Edits to a minibinder against a gammaproteobacterial JAB domain-containing protein

The target is a JAB domain-containing protein from Gammaproteobacteria.

Target sequence: MQRAMSRAVPGLHLPHELAAGLLTRARGAAGHEICGLLTGAEAGRARHDMTIANRATRAADRFQMDIGQQIDAFRTTRCAGRLIVAIYHSHPVGEAVPSAHDRRGHGYPAIPAIIVAPGADADVIRAWWLQPSSAAECPLIIEPAERTAFL

Starting binder sequence: DDWLDELAEQLITRGGLSEAEARKFARIFKEILKEAKKKTDDPTEIMEAFLDKLEAAQDEYPPRVIQTVILHAYDRFLKQ

Here is the predicted structure of the unmutated complex.
Amino acid sequence: MQRAMSRAVPGLHLPHELAAGLLTRARGAAGHEICGLLTGAEAGRARHDMTIANRATRAADRFQMDIGQQIDAFRTTRCAGRLIVAIYHSHPVGEAVPSAHDRRGHGYPAIPAIIVAPGADADVIRAWWLQPSSAAECPLIIEPAERTAFL
Amino acid sequence: DDWLDELAEQLITRGGLSEAEARKFARIFKEILKEAKKKTDDPTEIMEAFLDKLEAAQDEYPPRVIQTVILHAYDRFLKQ
């Protein structure tokens, strides 16, 4: 029995187009990490990307969201009646796996982190529940073009 | 008080502050929030006023401290 035929796995849902856009921007960032927030109408279902400038001094392997843009993103999300569904950043080099620095810097304990690693051999986007001393993988479902497909 | 203790803990864990520094900053930001609450009972308006003050003060404190405060406030007041 194929796993895809069995059942949907609970987790974080990300439209194919949104995932592709994140990968494209991560590749185009000249070896610097990108970051931002994903938002949507309900927890666990991302629909919109809110890009935030990375102000880290070591932007090739660090990210620090621009404070003003982060505040503006919170305001915009709230005015739109949406929720913050995930926080994301990229790894220009290496795998979509959180470092100790990623764990310590993750300030959204109840919101998963998405790591986008365009140069990884497989699993180029992964999601994680982060605590300062631990990380647990969050199941990530890339939605096919189901709503835009005529199925 | 629970909010103050929780913020101080986050400032130590995520902001890299000593316990004394964390309590000092947590107290400062609690007073900012208390001032906002004098003007309105609406949690949305309280949080907007708080965020305005943080944005105006962002250059007065280390970026990691401001970010930790913003995220703690989001978890406490906007998500609940």

All structures and binding outcomes here are computed predictions, and none has been measured.

1. Predicted affinity after E55K is about unchanged from the reference, the best design so far. In binder helix 3, Glu55 forms a salt bridge with target Arg75 but lies near the like-charged Asp72. Lysine pairs with Asp72 instead, still packs on target Ile71 and adds Gly68. Trading one salt bridge for another may explain the tie. The starting design remains the reference.

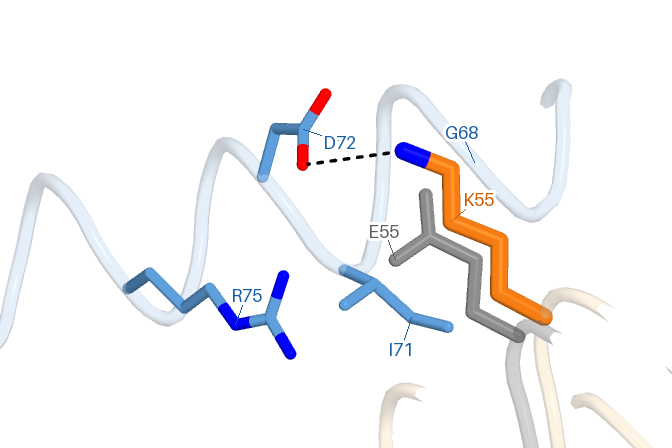
E55K with target Gly68, Ile71, Asp72 and Arg75, showing the old side chain in gray, the new one in orange and target residues in blue. Dashes in these pictures mark polar contacts in a single prediction; some don't hold up in repeat predictions, and the text doesn't count them.

2. Binding is modelled for Q67N, which hurts it. Gln67, in binder helix 4, lies against target Ile67, whereas the asparagine variant cannot be placed reliably on the target. The amide is conserved, so the shorter reach is a plausible cause. Gln67 is kept.

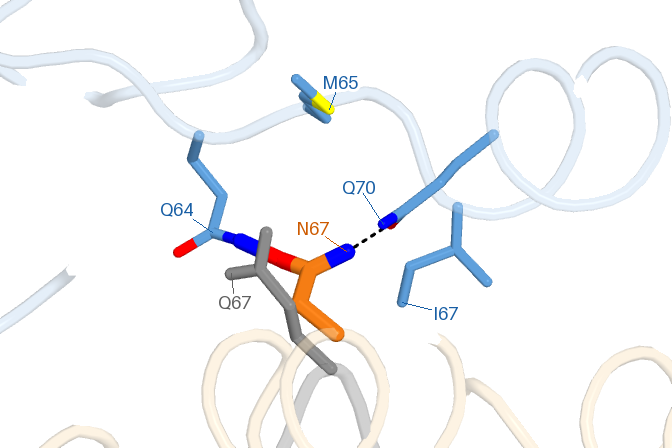
Q67N with target Gln64, Met65, Ile67 and Gln70.

3. Should the binder carry E48M and Y74D, its affinity is expected to rise. In helix 3, Met48 gives up the glutamate's salt bridge to target Arg75 but packs along Arg75, Arg78 and Cys79. In helix 4, Asp74 loses the tyrosine's contact with target Ile84, keeps Phe74 and pairs with Arg78. Binder Asp75 also pairs with that arginine, and binder Leu51 gains target Phe74. Broader nonpolar packing and better charge matching could each contribute, but their effects are not separated. This variant becomes the reference.

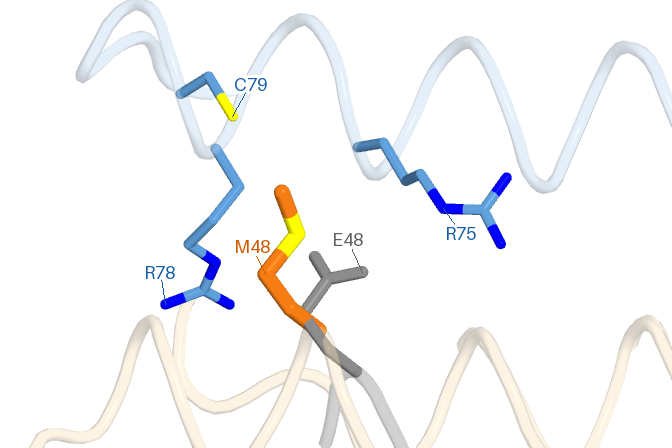
E48M with target Arg75, Arg78 and Cys79.

4. With P63K on the binder, predicted binding is sharply down against the reference. Pro63, near the start of helix 4, rests on target Gln64 and Ile67, and lysine retains only Ile67. Binder Ile66 also leaves Ile67, while binder Met47 and Asp75 lose target Arg78. A long, flexible side chain in place of the compact ring may disturb how the helix sits. The edit is dropped.

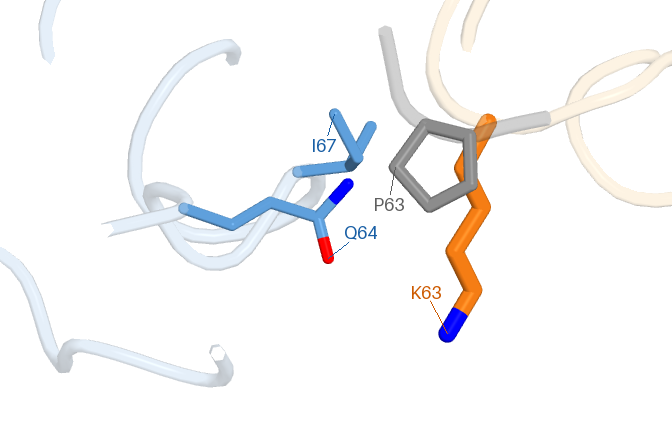
P63K with target Gln64 and Ile67.

5. Computed affinity after R14E is reduced. Arg14, in binder helix 1, hydrogen-bonds to the backbone of target His106 and Gly107 and packs against these residues and Pro132. Glutamate keeps a bond to Gly107 and touches Tyr108, but loses His106 and Pro132. The smaller, acidic side chain appears to cover these loops less well. The reference stands.

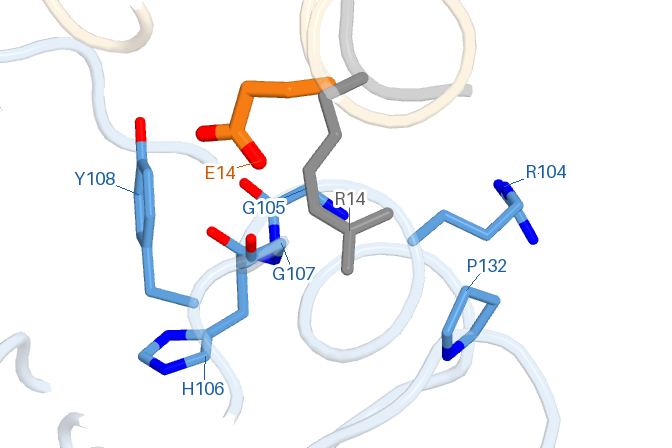
R14E with target Arg104, Gly105, His106, Gly107, Tyr108 and Pro132.

6. Binding is evaluated for T44G with L71A, a pair predicted to weaken it. Glycine in binder helix 3 loses the threonine's contact with target Arg78. In helix 4, Leu71 reaches target Phe74, Ile87 and Tyr108, whereas alanine meets only Gly107 and Tyr108. Binder Met48 also slips off target Cys79. Both edits remove side-chain bulk, and glycine can loosen a helix, so either could be responsible. Neither is kept.

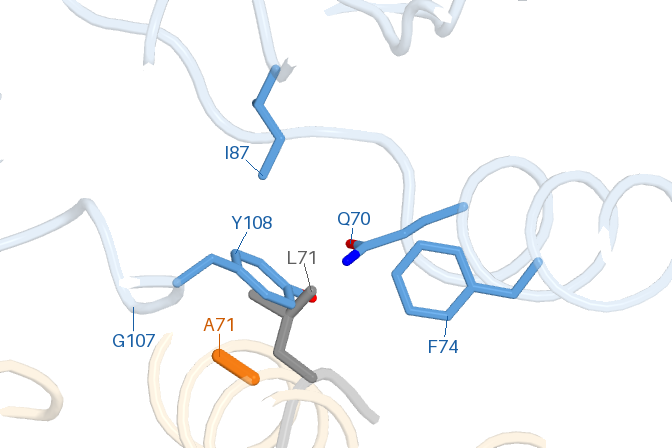
L71A with target Gln70, Phe74, Ile87, Gly107 and Tyr108.

7. If the binder carries I70Q, its affinity is predicted to fall steeply. Ile70, in helix 4, packs against target Ile71 and Phe74, and glutamine yields no dependable model of the complex. A polar amide is probably a poor partner for this hydrophobic patch. Ile70 stays.

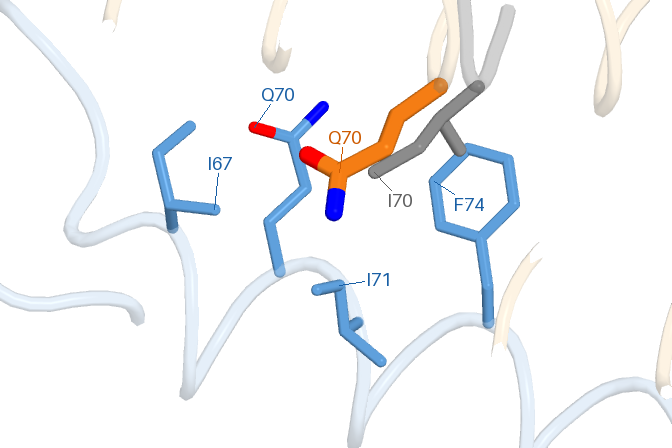
I70Q, laid onto the earlier design's pose, with target Ile67, Gln70, Ile71 and Phe74.

8. M48Q puts modelled binding far below the reference. Where methionine spans target Arg75, Arg78 and Cys79, glutamine touches only Arg75. More distant contacts also lapse, including binder Arg14 with target Pro132 and binder Pro63 with target Gln64. The side chains are similar in length, which suggests that methionine's nonpolar character matters here. Met48 is retained.

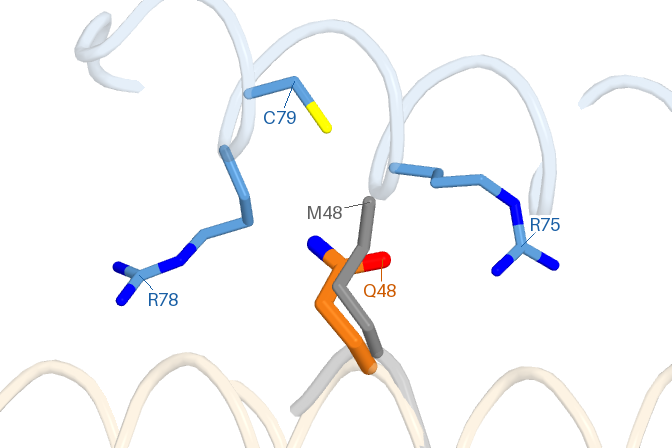
M48Q with target Arg75, Arg78 and Cys79.

9. Predicted affinity after E55P is greatly reduced. The glutamate's packing on target Ile71 and salt bridge to Arg75 give way to an uncertain binding position. Because lysine is tolerated here, losing that bridge is unlikely to be the whole cause. Proline more probably distorts binder helix 3, as it cannot donate a backbone hydrogen bond. The edit is discarded.

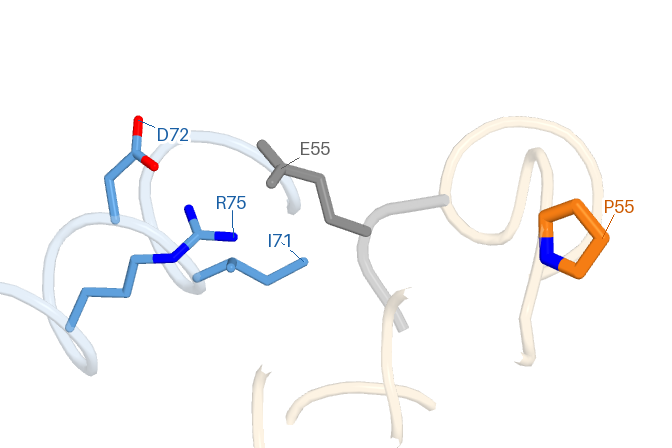
E55P, laid onto the earlier design's pose, with target Ile71, Asp72 and Arg75.

10. Binding is computed for L51S, which harms it severely. From binder helix 3, Leu51 contacts target Ile71, Phe74 and Arg75, sharing the hydrophobic patch used by binder Ile70. With serine, no convincing bound arrangement emerges. A small, polar side chain presumably leaves this patch poorly covered. Leu51 is kept.

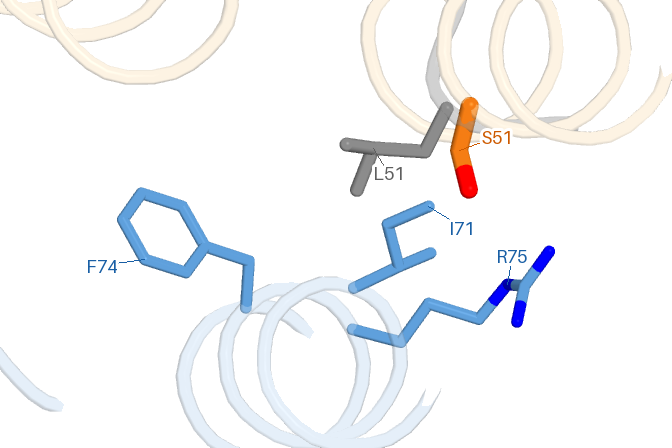
L51S, laid onto the earlier design's pose, with target Ile71, Phe74 and Arg75.

11. Should the binder carry M47L, its affinity is expected to fall. Methionine and leucine at this helix 3 position both pack against target Arg78, so the contacts do not explain the decline. The reference is unchanged.

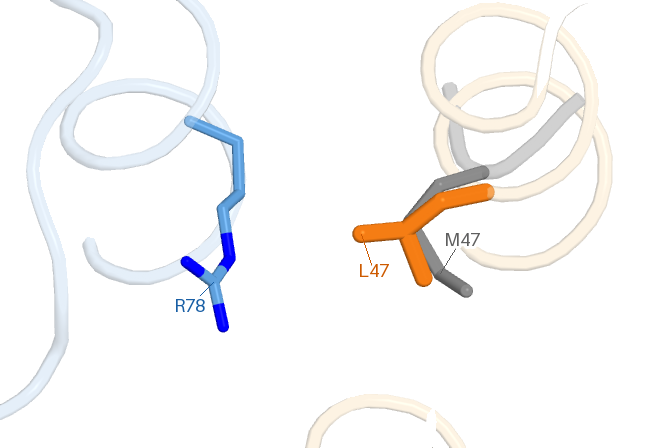
M47L with target Arg78.

12. With R76K on the binder, predicted binding is down. In the reference, Arg76 of helix 4 hydrogen-bonds to target Thr77 and the Arg82 backbone, and lies against the like-charged Arg78. Lysine makes no consistent contact. Binder Thr44, Met47 and Asp75 lose target Arg78, while binder Leu78 gains it. Since the charge is conserved, the guanidinium's hydrogen bonding or a shift in pose may account for the difference. Arg76 remains.

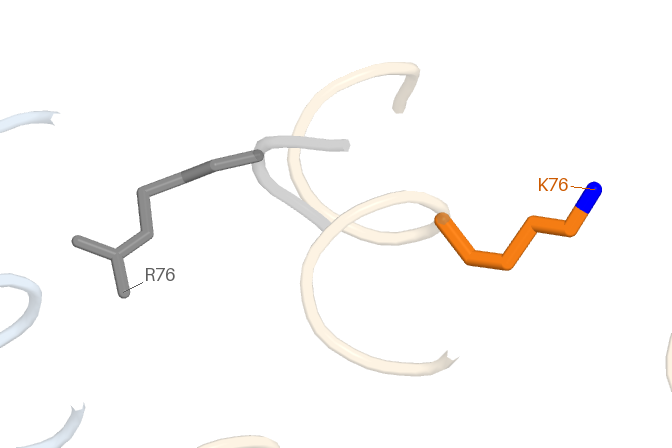
R76K, with the old binder laid onto the new pose and no target residue close enough to be drawn.

13. Modelled affinity after R14Y is improved. Like arginine, tyrosine covers target His106, Gly107 and Pro132 and hydrogen-bonds to the His106 backbone. It gives up the bond to Gly107 but adds packing on Arg104. A broad ring seems to suit this surface, despite binder Thr44 and Asp75 losing target Arg78. Together with R14E, this suggests that coverage matters more than positive charge. The variant becomes the reference.

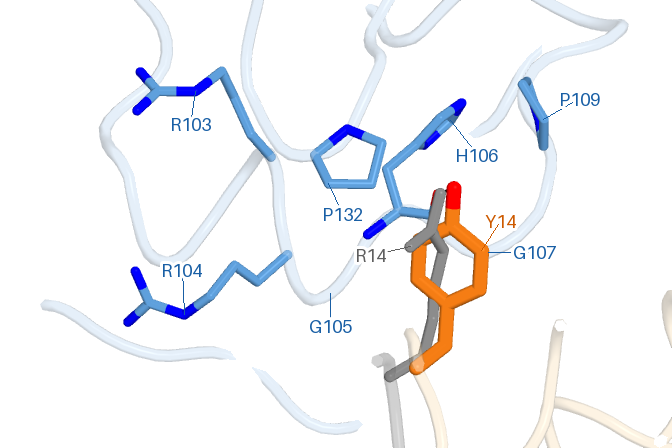
R14Y with target Arg103, Arg104, Gly105, His106, Gly107, Pro109 and Pro132.

14. Binding is evaluated for D75N, which is predicted neither to help nor to hurt it appreciably. Asp75, in binder helix 4, has no persistent target partner in the current reference, and asparagine touches target Tyr108. Neither the charge nor the added contact appears to matter much. The edit is not carried forward.

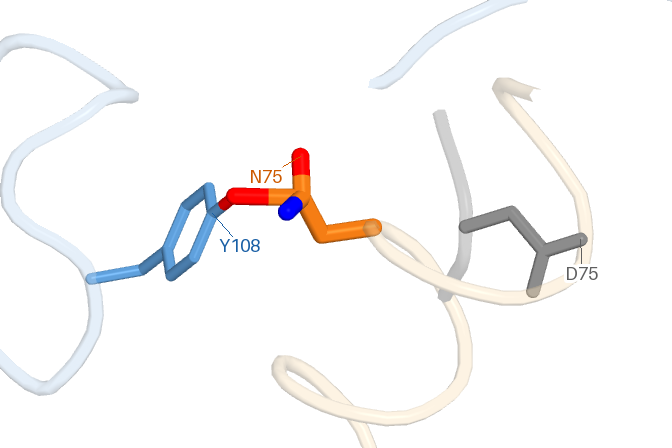
D75N with target Tyr108.

15. If the binder carries R64Q, its computed affinity falls. Arg64, early in helix 4, only grazes target Gln64, and glutamine holds no regular contact. Binder Leu71 also loses target Gly107. These small changes do not readily explain the result, and an indirect effect is possible. Arg64 is kept.

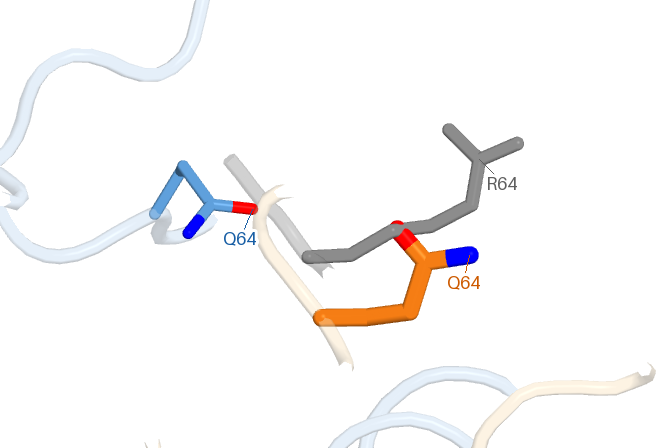
R64Q with target Gln64.

16. P63K, now on the Tyr14 background, leaves predicted binding far below the reference. Lysine again keeps target Ile67 and loses Gln64. This time binder Leu71 and Asp74 both come off target Phe74, although binder Asp75 regains its salt bridge to target Arg78. The distant losses again suggest a change in how helix 4 sits. The edit is dropped.

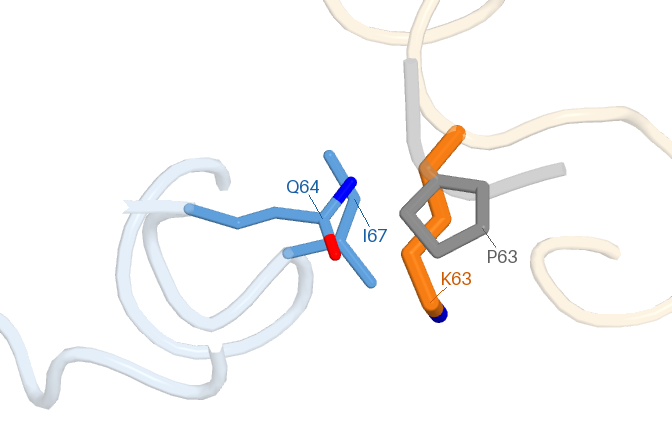
P63K on the Tyr14 background, with target Gln64 and Ile67.

17. Expected affinity after P63A is reduced. Alanine preserves the proline's contacts with target Gln64 and Ile67, and binder Thr44 gains a hydrogen bond to target Arg78, so the contacts do not account for the loss. The penalty is milder than with lysine. Both a compact side chain and proline's rigidity at the start of the helix may be useful. Pro63 stays.

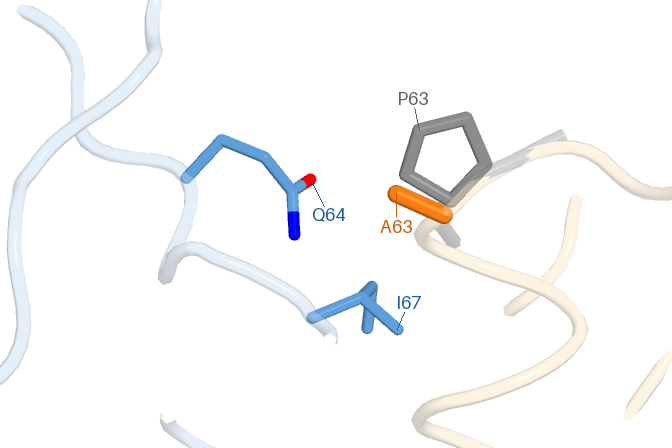
P63A with target Gln64 and Ile67.

18. Binding is modelled for R64M, which hurts it greatly. Methionine contacts target Gly105 in place of the arginine's marginal contact with Gln64, and binder Gln67 loses its hydrogen bond to target Gln64. Both replacements at binder position 64 remove a positive charge and fare worse, so arginine may support the local arrangement despite its slight direct contact. The reference stands.

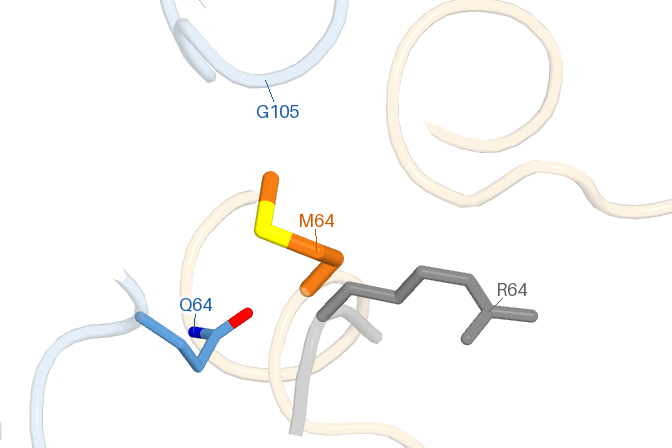
R64M with target Gln64 and Gly105.

19. Should the binder carry L71Q, its affinity is predicted to rise. Leu71 packs on target Phe74, Gly107 and Tyr108. Glutamine gives up Phe74 but stays against Gly107 and Tyr108, hydrogen-bonding to their backbone and to target Gln70. Binder Asp74 also gains contact with target Tyr108. An amide of this length can apparently satisfy polar groups at the loop edge that neither leucine nor alanine can. This variant becomes the reference.

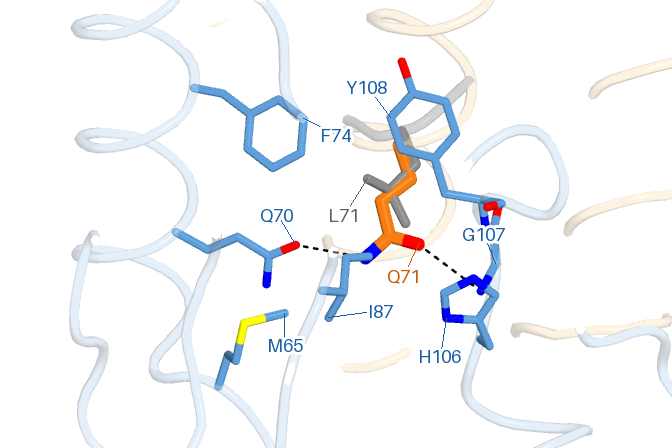
L71Q with target Met65, Gln70, Phe74, Ile87, His106, Gly107 and Tyr108.

The best design overall carries R14Y, E48M, L71Q and Y74D. Its interface is modelled with confidence, and its predicted binding is far better than that of the starting design.

Final binder sequence: DDWLDELAEQLITYGGLSEAEARKFARIFKEILKEAKKKTDDPTEIMMAFLDKLEAAQDEYPPRVIQTVIQHADDRFLKQ

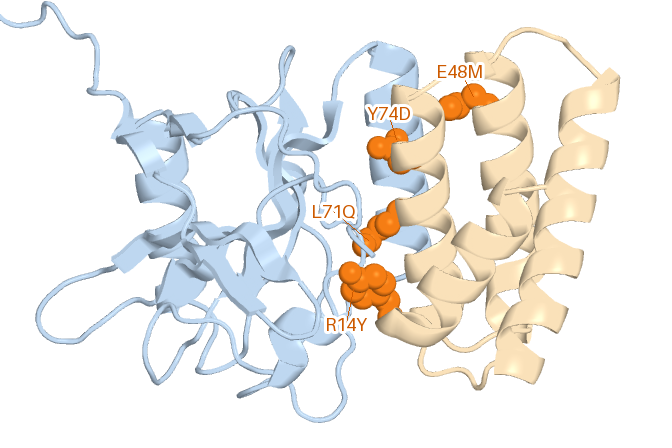
The final complex, with the target in pale blue, the binder in pale orange and side chains that differ from the start as orange spheres.

The predictions favor a binder that covers the target helix from Ile67 to Cys79 with nonpolar side chains. Binder Leu51 and Ile70 sit on target Ile71 and Phe74, and binder Met48 extends over target Arg75, Arg78 and Cys79. Beside this patch, binder Asp52 and Glu55 pair with target Arg75, and binder Asp74 pairs with target Arg78, although Asp74 is never tested alone.

Along the target loop from His106 to Tyr108, the predictions favor side chains that both pack and hydrogen-bond, namely tyrosine at binder position 14 and glutamine at 71. They also favor keeping binder Pro63 and Gln67 near target Gln64, along with binder Met47, Arg64 and Arg76, whose roles are less clear. Binder position 55 tolerates lysine, and 75 tolerates asparagine. The changes to avoid, on these predictions, are polar replacements at binder positions 48, 51 and 70, glutamate at 14, proline at 55, a shorter amide at 67, lysine or alanine at 63, and trimming 44 and 71 together.